Engineer: A tryptophan sits amid the helical residues of this site, on a cyanobacterial protein similar to Q55878. The binder is a nanobody, numbered sequentially rather than by an antibody scheme.

Target: MQTKPLESNTTNLIKLRSSQPESLKAMIQTDLNNRLRDLESGLQKTQARLKQFETQYQWSTEQFVDLFTNDQLQHSEDFDEWLGESWMLDKIQQKIAIIKEIEFVD

Starting binder: QVQLVESGGGMVQPGGSLRLSCAASGFTLEEVMMSWVRRAPGKGPEWVSTIIGYDGSKSYADSVKGRFTISRDNAKNTLYLQMNSLKPEDTALYYCTALVIYEEGGGFHNRRYWGQGTQVTVSS

Computed backbone of the complex, before any changes:
Amino acid sequence: MQTKPLESNTTNLIKLRSSQPESLKAMIQTDLNNRLRDLESGLQKTQARLKQFETQYQWSTEQFVDLFTNDQLQHSEDFDEWLGESWMLDKIQQKIAIIKEIEFVD
Amino acid sequence: QVQLVESGGGMVQPGGSLRLSCAASGFTLEEVMMSWVRRAPGKGPEWVSTIIGYDGSKSYADSVKGRFTISRDNAKNTLYLQMNSLKPEDTALYYCTALVIYEEGGGFHNRRYWGQGTQVTVSS
């Protein structure tokens, strides 16, 4: 009989209750896979836009962000868009990482 | 829904001060880039100042450096523009604007939102 593991990290767990748990699990897995596919498509689009800016201005995005945040650039709509794309990249990568680390535990 | 509502405009004599506010809803200020843009009568938009949500970095147009200060209060979800040493050429309709990232329709987008503006008039 195993009444409780030695330790579990409850801050890392979500518990779901259902009368049809296998059906619920399948639905969640399908939705997560679909979301991951969309995120990976968005990632590639964002990376292509960043590459276009890097080619146009001859800076890496990291260099650009440093110049922007230290107020060393004249304002332009290109720079607003470039910064927005760099944030979009960060957001997409974070969400991909969250989904990829999910484990369905028993 | 995203909303931006400016306030704090008014009439002031040269050398005076005003503080503009922009109340934001539908997003948090830490997740966006926010800016002030002004439009003088008969002129196109002029960028005034930007604050970056992540790290609070600030930038200013040369015409307002040293006189204007952009700031935010994250608890109130409000952006501010403190305008000191006002000049007649600062007379304009002042807008706040935000570049917001969100997920919609299975993809990711950034979108720019604008408020309705608040009038600042500097005259003797």
């Amino acid at each position: 009989m195993q009444t409780k593991p030695l330790e579990s990290n409850t801050t890392n767990l979500i518990k779901l209750r259902s009368s049809q748990p296998e059906s619920l699990k399948a639905m969640i897995q399908t939705d997560l896979n679909n979301r991951l596919r969309d995120l990976e498509s968005g990632l590639q689009k964002t990376q292509a836009r960043l590459k276009q800016f890097e080619t146009q201005y001859q800076w890496s995005t990291e260099q650009f962000v440093d110049l922007f945040t230290n107020d060393q650039l004249q304002h332009s709509e290109d720079f607003d868009e470039w910064l927005g794309e760099s944030w979009m990249l960060d957001k997409i990568q974070q969400k991909i990482a969250i989904i990829k680390e999910i484990e369905f535990v028993d | 829904q995203v909303q931006l509502v400016e306030s704090g405009g008014g009439m002031v004599q040269p050398g005076g001060s005003l503080r503009l506010s922009c109340a934001a809803s539908g997003f948090t200020l830490e997740e966006v880039m926010m800016s002030w843009v002004r439009r003088a009568p008969g002129k196109g938009p002029e960028w005034v100042s930007t604050i970056i949500g992540y790290d609070g970095s600030k930038s200013y147009a040369d015409s307002v450096k040293g006189r204007f200060t952009i700031s935010r209060d994250n608890a109130k979800n409000t952006l501010y523009l403190q305008m000191n040493s006002l000049k007649p050429e600062d007379t304009a309709l002042y807008y706040c604007t935000a570049l917001v990232i969100y997920e919609e329709g299975g993809g990711f987008h950034n979108r720019r939102y604008w408020g309705q503006g608040t009038q600042v008039t500097v005259s003797s």

Analyst: All structures and binding outcomes here are computational estimates, with none measured. The tryptophan is the target's Trp87, met at the start by the binder's Ile52 and Tyr54 in CDR2 and Ile101 in CDR3. Nearby, the target offers nonpolar Leu39, Met88 and Ile92, acidic Asp80 and Asp90, and basic Arg35, Lys91 and Lys95.

Engineer: Is tyrosine in place of the binder's Glu103 predicted to improve on the start?

Analyst: No, it is a large step backward. In CDR3, Glu103 forms salt bridges with the target's Arg35 and Lys95, while the variant has no reliably modelled pose. A bulky ring may fit poorly between those charges.

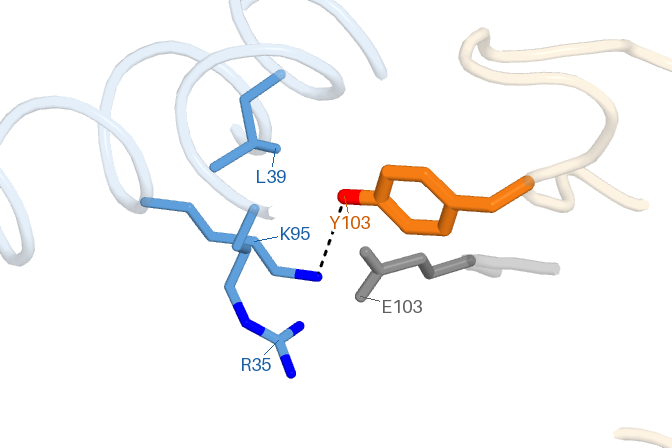
Tyrosine (orange) in place of Glu103 (gray), with target Arg35, Leu39 and Lys95 (blue). Only one of the repeated predictions is pictured each time, with dashes for its possible hydrogen bonds; the text counts only contacts that most of the models share.

Engineer: Does leucine in place of Phe108 disrupt association?

Analyst: No, predicted association improves, making this the current lead. Leucine keeps this CDR3 position's contacts with the target's Leu39, Met88, Ile92 and Lys95, and adds Lys91. The smaller nonpolar side chain may settle more easily in this pose, though contacts also change around CDR2.

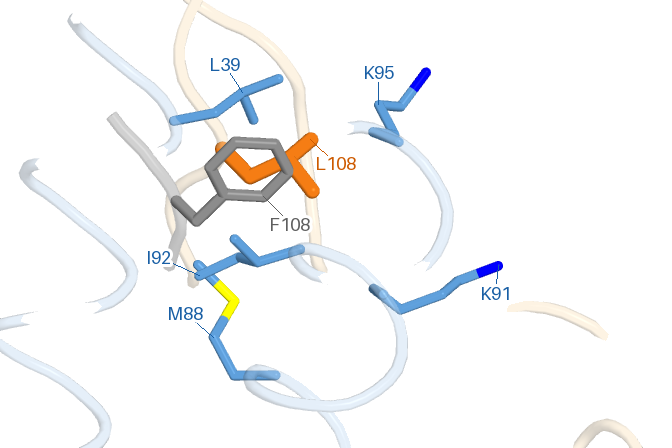
Leucine in place of Phe108, with target Leu39, Met88, Lys91, Ile92 and Lys95.

Engineer: What would you expect from leucine in place of Tyr54, plus phenylalanine in place of Asn110?

Analyst: Expect much weaker binding. Tyr54 rests against the target's Trp87, and Asn110 in CDR3 grazes its Glu85 and Met88. The variant cannot be placed with confidence. Lost packing or crowding could be responsible, but neither swap is isolated.

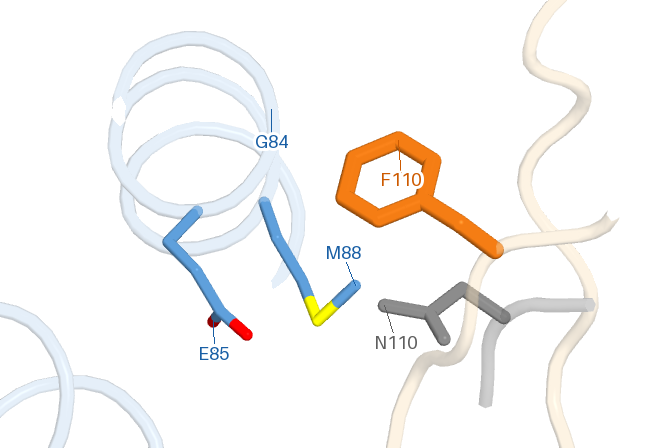
Phenylalanine in place of Asn110, with target Gly84, Glu85 and Met88.

Engineer: Is valine in place of Met33, with phenylalanine in place of Leu108, a predicted improvement?

Analyst: No, a step backward. Met33 in CDR1 lies against the target's Asp80, Leu83 and Trp87, whereas the shorter valine only brushes Asp80, Leu83 and Gly84. Phenylalanine loses the contact with target Leu39. Either swap could contribute.

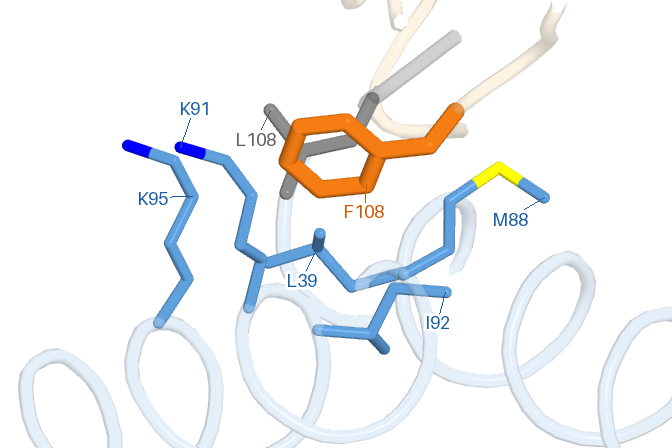
Phenylalanine in place of Leu108, with target Leu39, Met88 and Ile92.

Engineer: Does phenylalanine in place of Ile101 disrupt association?

Analyst: Yes, modelled association weakens. Isoleucine touches the target's Trp87, Met88 and Lys91; the ring keeps the first two and trades Lys91 for Gly84. The binder's Met33 also loses contact with that tryptophan, suggesting that the bulk unsettles neighbouring packing.

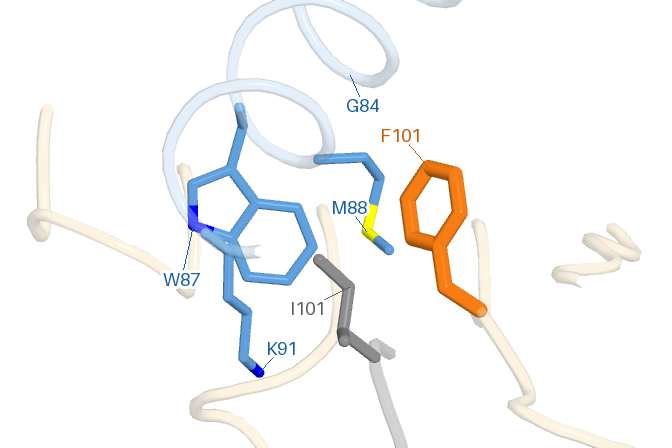
Phenylalanine in place of Ile101, with target Gly84, Trp87, Met88 and Lys91.

Engineer: What should I expect from arginine in place of Ser35 and isoleucine in place of Leu99?

Analyst: Expect far weaker binding. Ser35 in CDR1 hydrogen bonds to the target's Asp80, and Leu99 in CDR3 sits against its Gly84 and Trp87. No dependable pose emerges for the variant. Arginine may be too long, or isoleucine awkwardly branched, but their effects cannot be separated.

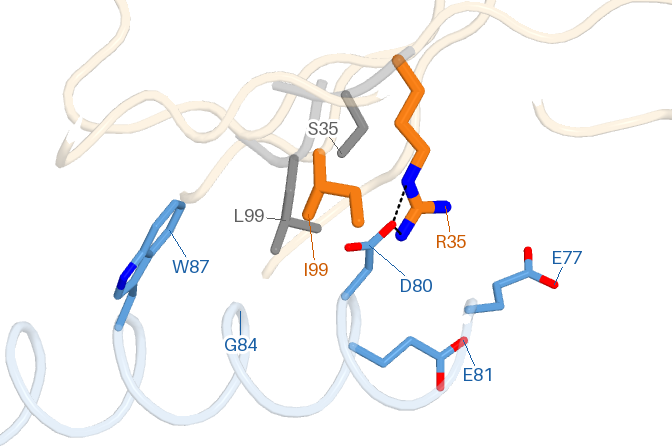
Arginine in place of Ser35 and isoleucine in place of Leu99, with target Asp80, Gly84 and Trp87.

Engineer: Is glutamate in place of Leu108 predicted to beat the current lead?

Analyst: No, it falls far behind. Leucine covers the target's Leu39, Met88 and Ile92, while glutamate yields no trustworthy pose. Burying a charge on that nonpolar patch probably costs more than the adjacent target lysines can repay.

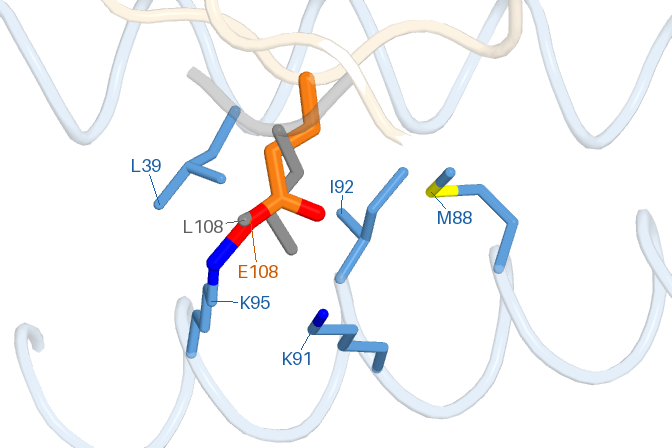
Glutamate in place of Leu108, with target Leu39, Met88, Lys91, Ile92 and Lys95.

Engineer: Does threonine in place of Ile101 disrupt association?

Analyst: Yes, severely, in the prediction. Isoleucine's packing against the target's Trp87, Met88 and Lys91 gives way to an uncertain pose. Threonine is similarly branched but smaller and polar, so it likely covers this surface poorly.

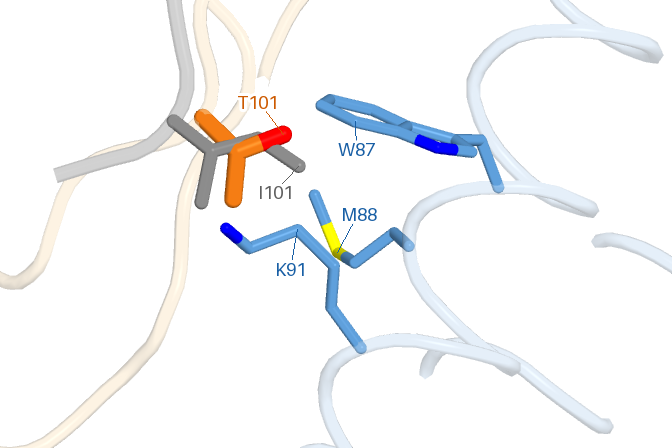
Threonine in place of Ile101, with target Trp87, Met88 and Lys91.

Engineer: What would histidine in place of Leu99 do?

Analyst: Expect much weaker binding. Leucine meets the target's Gly84 and Trp87, and with histidine the complex cannot be modelled reliably. A polar ring may lack hydrogen bond partners there.

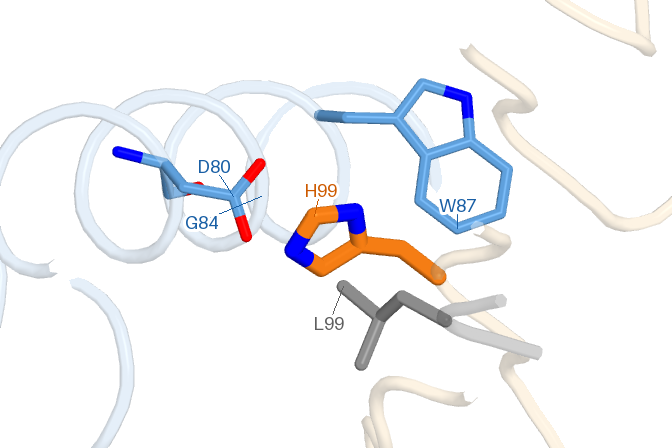
Histidine in place of Leu99, with target Asp80, Gly84 and Trp87.

Engineer: Is phenylalanine in place of Leu99 a predicted improvement?

Analyst: Yes, and it becomes the current lead. Both side chains touch the target's Gly84 and Trp87, so the partners alone do not explain the gain. Glycine leaves room on a helix surface, which a broad nonpolar ring may fill better.

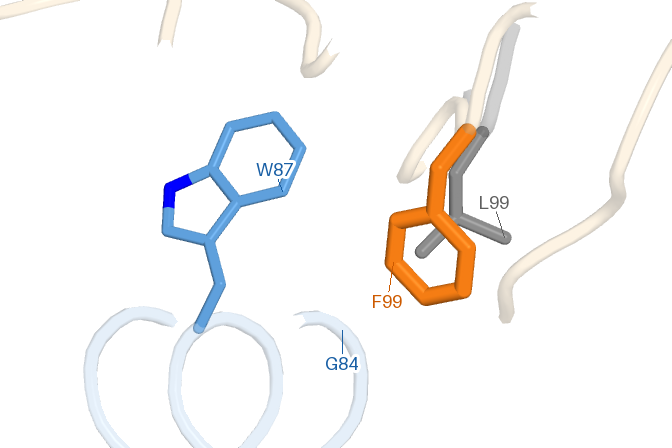
Phenylalanine in place of Leu99, with target Gly84 and Trp87.

Engineer: With Phe99 present, does phenylalanine in place of Leu108 disrupt association?

Analyst: Yes, predicted association is weaker. The ring gains the target's Met88 but loses Leu39, and the binder's framework Trp47 loses its contacts with target Glu77 and Asp80. The cost may therefore be spread across the interface.

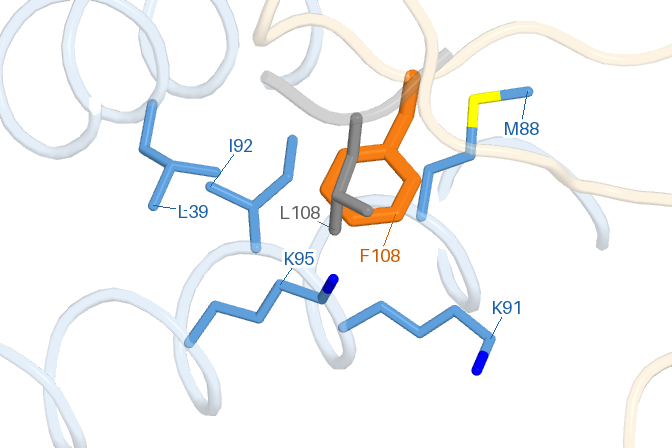
Phenylalanine in place of Leu108, with target Leu39, Met88 and Lys95.

Engineer: What would you expect from valine in place of Met33, together with glutamate in place of Ile101?

Analyst: Expect far weaker binding. Both original residues touch the target's Trp87, and the variant has no convincing pose. Charge in a nonpolar contact is a plausible cause, though the shorter valine may share the blame.

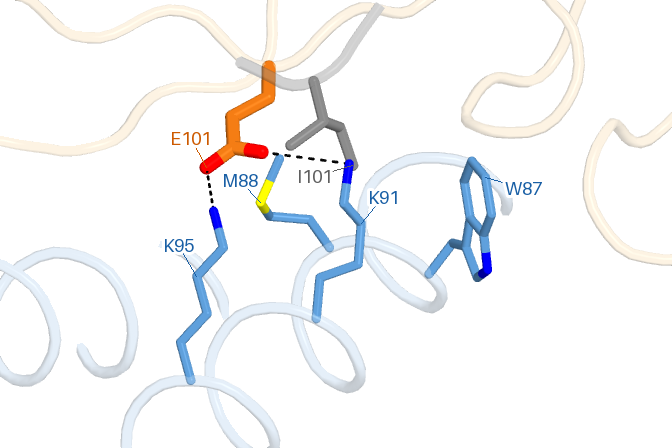
Glutamate in place of Ile101, with target Trp87, Met88 and Lys91.

Engineer: Is valine in place of Glu31 predicted to be an improvement?

Analyst: Yes, this variant becomes the current lead. Either side chain at this CDR1 position only skims the target's Trp87, but the pose shifts. The binder's Glu30 gains a salt bridge to target Lys91 and its Val32 reaches target Leu83, while its Met33 and Trp47 lose some contacts. The benefit appears indirect.

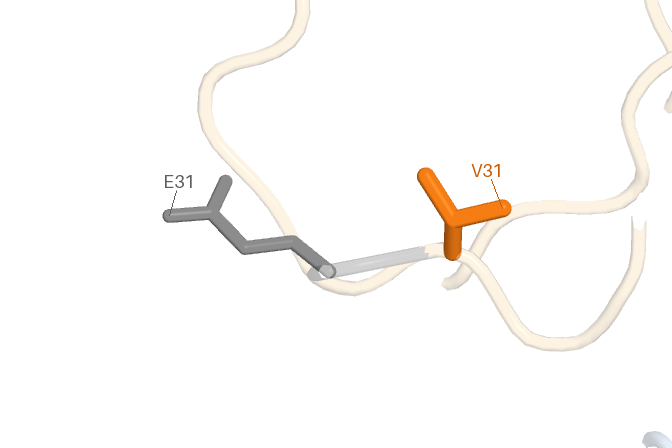
Valine in place of Glu31, with no target residue near enough to draw.

Engineer: In this shifted pose, does phenylalanine in place of Leu108 disrupt association?

Analyst: No, predicted association is about the same, and leucine stays. Both touch the target's Met88, Lys91 and Ile92, though the ring loses Lys95. Leucine no longer reaches target Leu39 here, which may explain why its advantage fades.

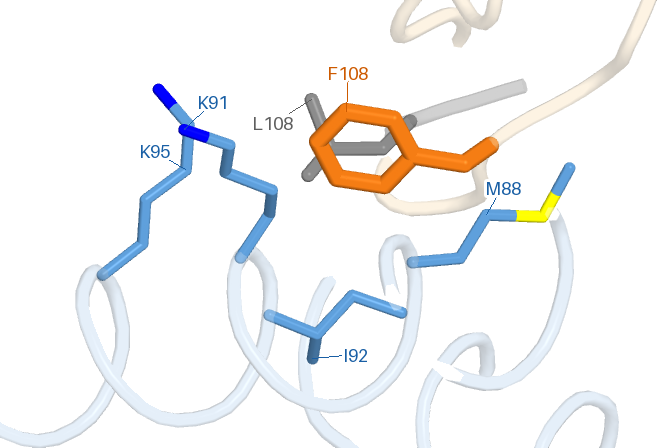
Phenylalanine in place of Leu108, with target Met88, Lys91, Ile92 and Lys95.

Engineer: What should follow from leucine in place of Met33 and arginine in place of Tyr54?

Analyst: Expect stronger binding, so both swaps join the current lead. Leucine keeps the target's Asp80 and exchanges Leu83 for Phe68. Arginine lies against the target's Trp87, as tyrosine does, and adds a salt bridge to Asp90, despite the like charge of nearby Lys91. That bridge may help, but neither swap can be credited alone.

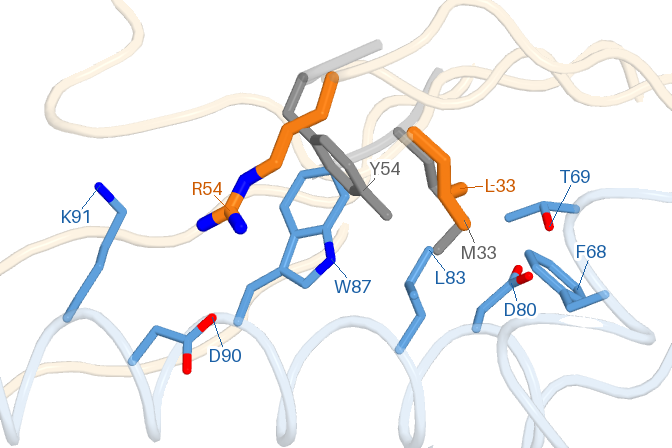
Leucine in place of Met33 and arginine in place of Tyr54, with target Phe68, Asp80, Trp87 and Asp90.

Engineer: On this background, is phenylalanine in place of Ile101 a predicted improvement?

Analyst: No, a step backward. The ring retains the target's Trp87, Met88 and Lys91, but the binder's Ser57 loses its hydrogen bond to the backbone of target Thr69, and binder Asn110 comes away from target Met88. Again, bulk seems to disturb other contacts.

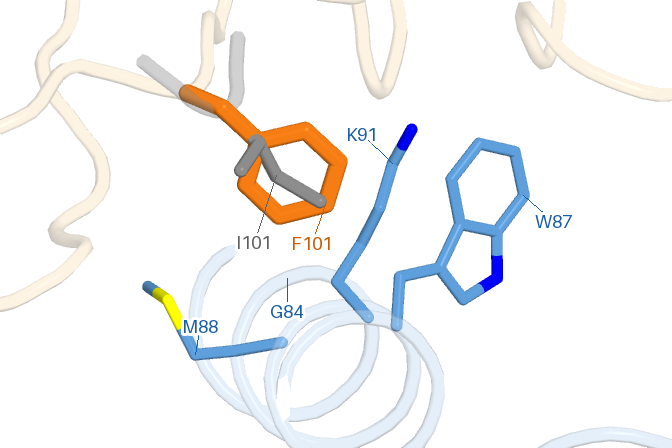
Phenylalanine in place of Ile101, with target Trp87, Met88 and Lys91.

Engineer: Does glutamine in place of Glu103 disrupt association?

Analyst: No, modelled association is essentially unaffected, and glutamate stays. The salt bridges to the target's Arg35 and Lys95 dwindle to faint contacts. The charge thus seems dispensable here, suggesting that tyrosine's trouble is its size or shape, although the backgrounds differ.

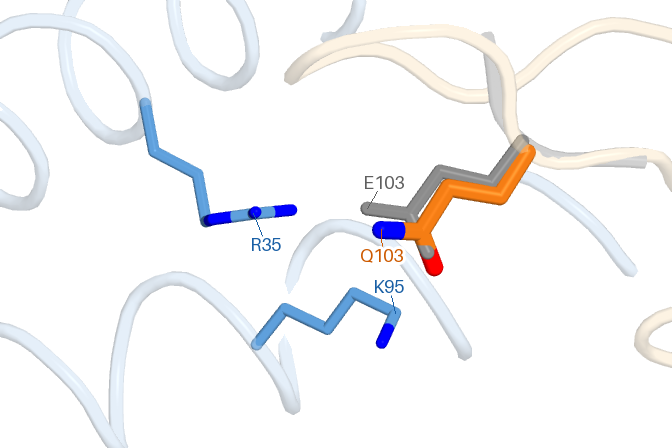
Glutamine in place of Glu103, with target Arg35 and Lys95.

Engineer: What would you expect from isoleucine in place of Val32?

Analyst: Expect roughly unchanged binding, so valine stays. Both reach from CDR1 to the target's Leu83, Gly84 and Trp87, and the extra carbon finds no new partner.

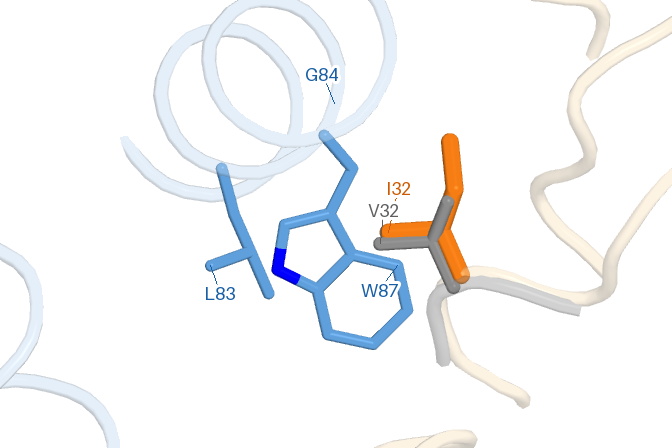
Isoleucine in place of Val32, with target Leu83, Gly84 and Trp87.

Engineer: Which variant ranks highest overall?

Analyst: The one carrying Val31, Leu33, Arg54, Phe99 and Leu108. It is predicted to bind far better than the start, with a confidently modelled interface.

Its sequence: QVQLVESGGGMVQPGGSLRLSCAASGFTLEVVLMSWVRRAPGKGPEWVSTIIGRDGSKSYADSVKGRFTISRDNAKNTLYLQMNSLKPEDTALYYCTAFVIYEEGGGLHNRRYWGQGTQVTVSS

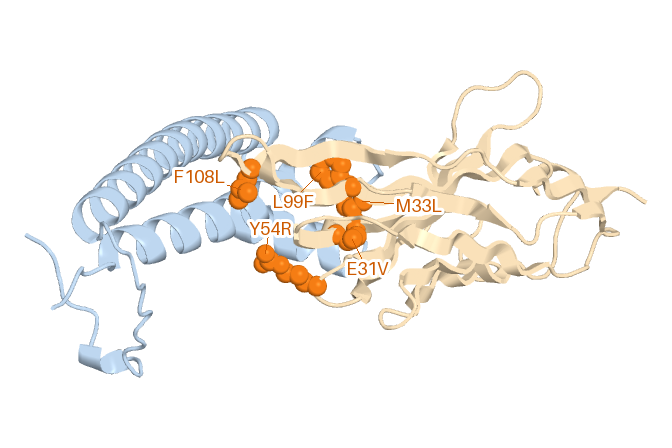
The final complex, with the target pale blue, the binder pale orange and the changed side chains as orange spheres.

Engineer: What does this target want from a binder?

Analyst: The predictions favor nonpolar packing along the helix bearing its Trp87. In the binder's CDR3, that means isoleucine at 101, leucine at 108, where phenylalanine at best ties, and phenylalanine at 99, which ends up against target Asp80 and Glu81. In CDR1 they favor valine at 31 and accept valine or isoleucine at 32, while Leu33 is favored jointly with Arg54 in CDR2.

Salt bridges surround that packing in the model: binder Glu30 to target Lys91, binder Arg54 to target Asp90, binder Lys65 to target Asp71, and binder Arg112 to target Glu77 and Asp80. Binder position 103 accepts glutamate or glutamine. The predictions argue against aromatic rings at 101 and 103, and against polar or charged side chains at the packing positions, such as histidine at 99, threonine at 101 and glutamate at 108.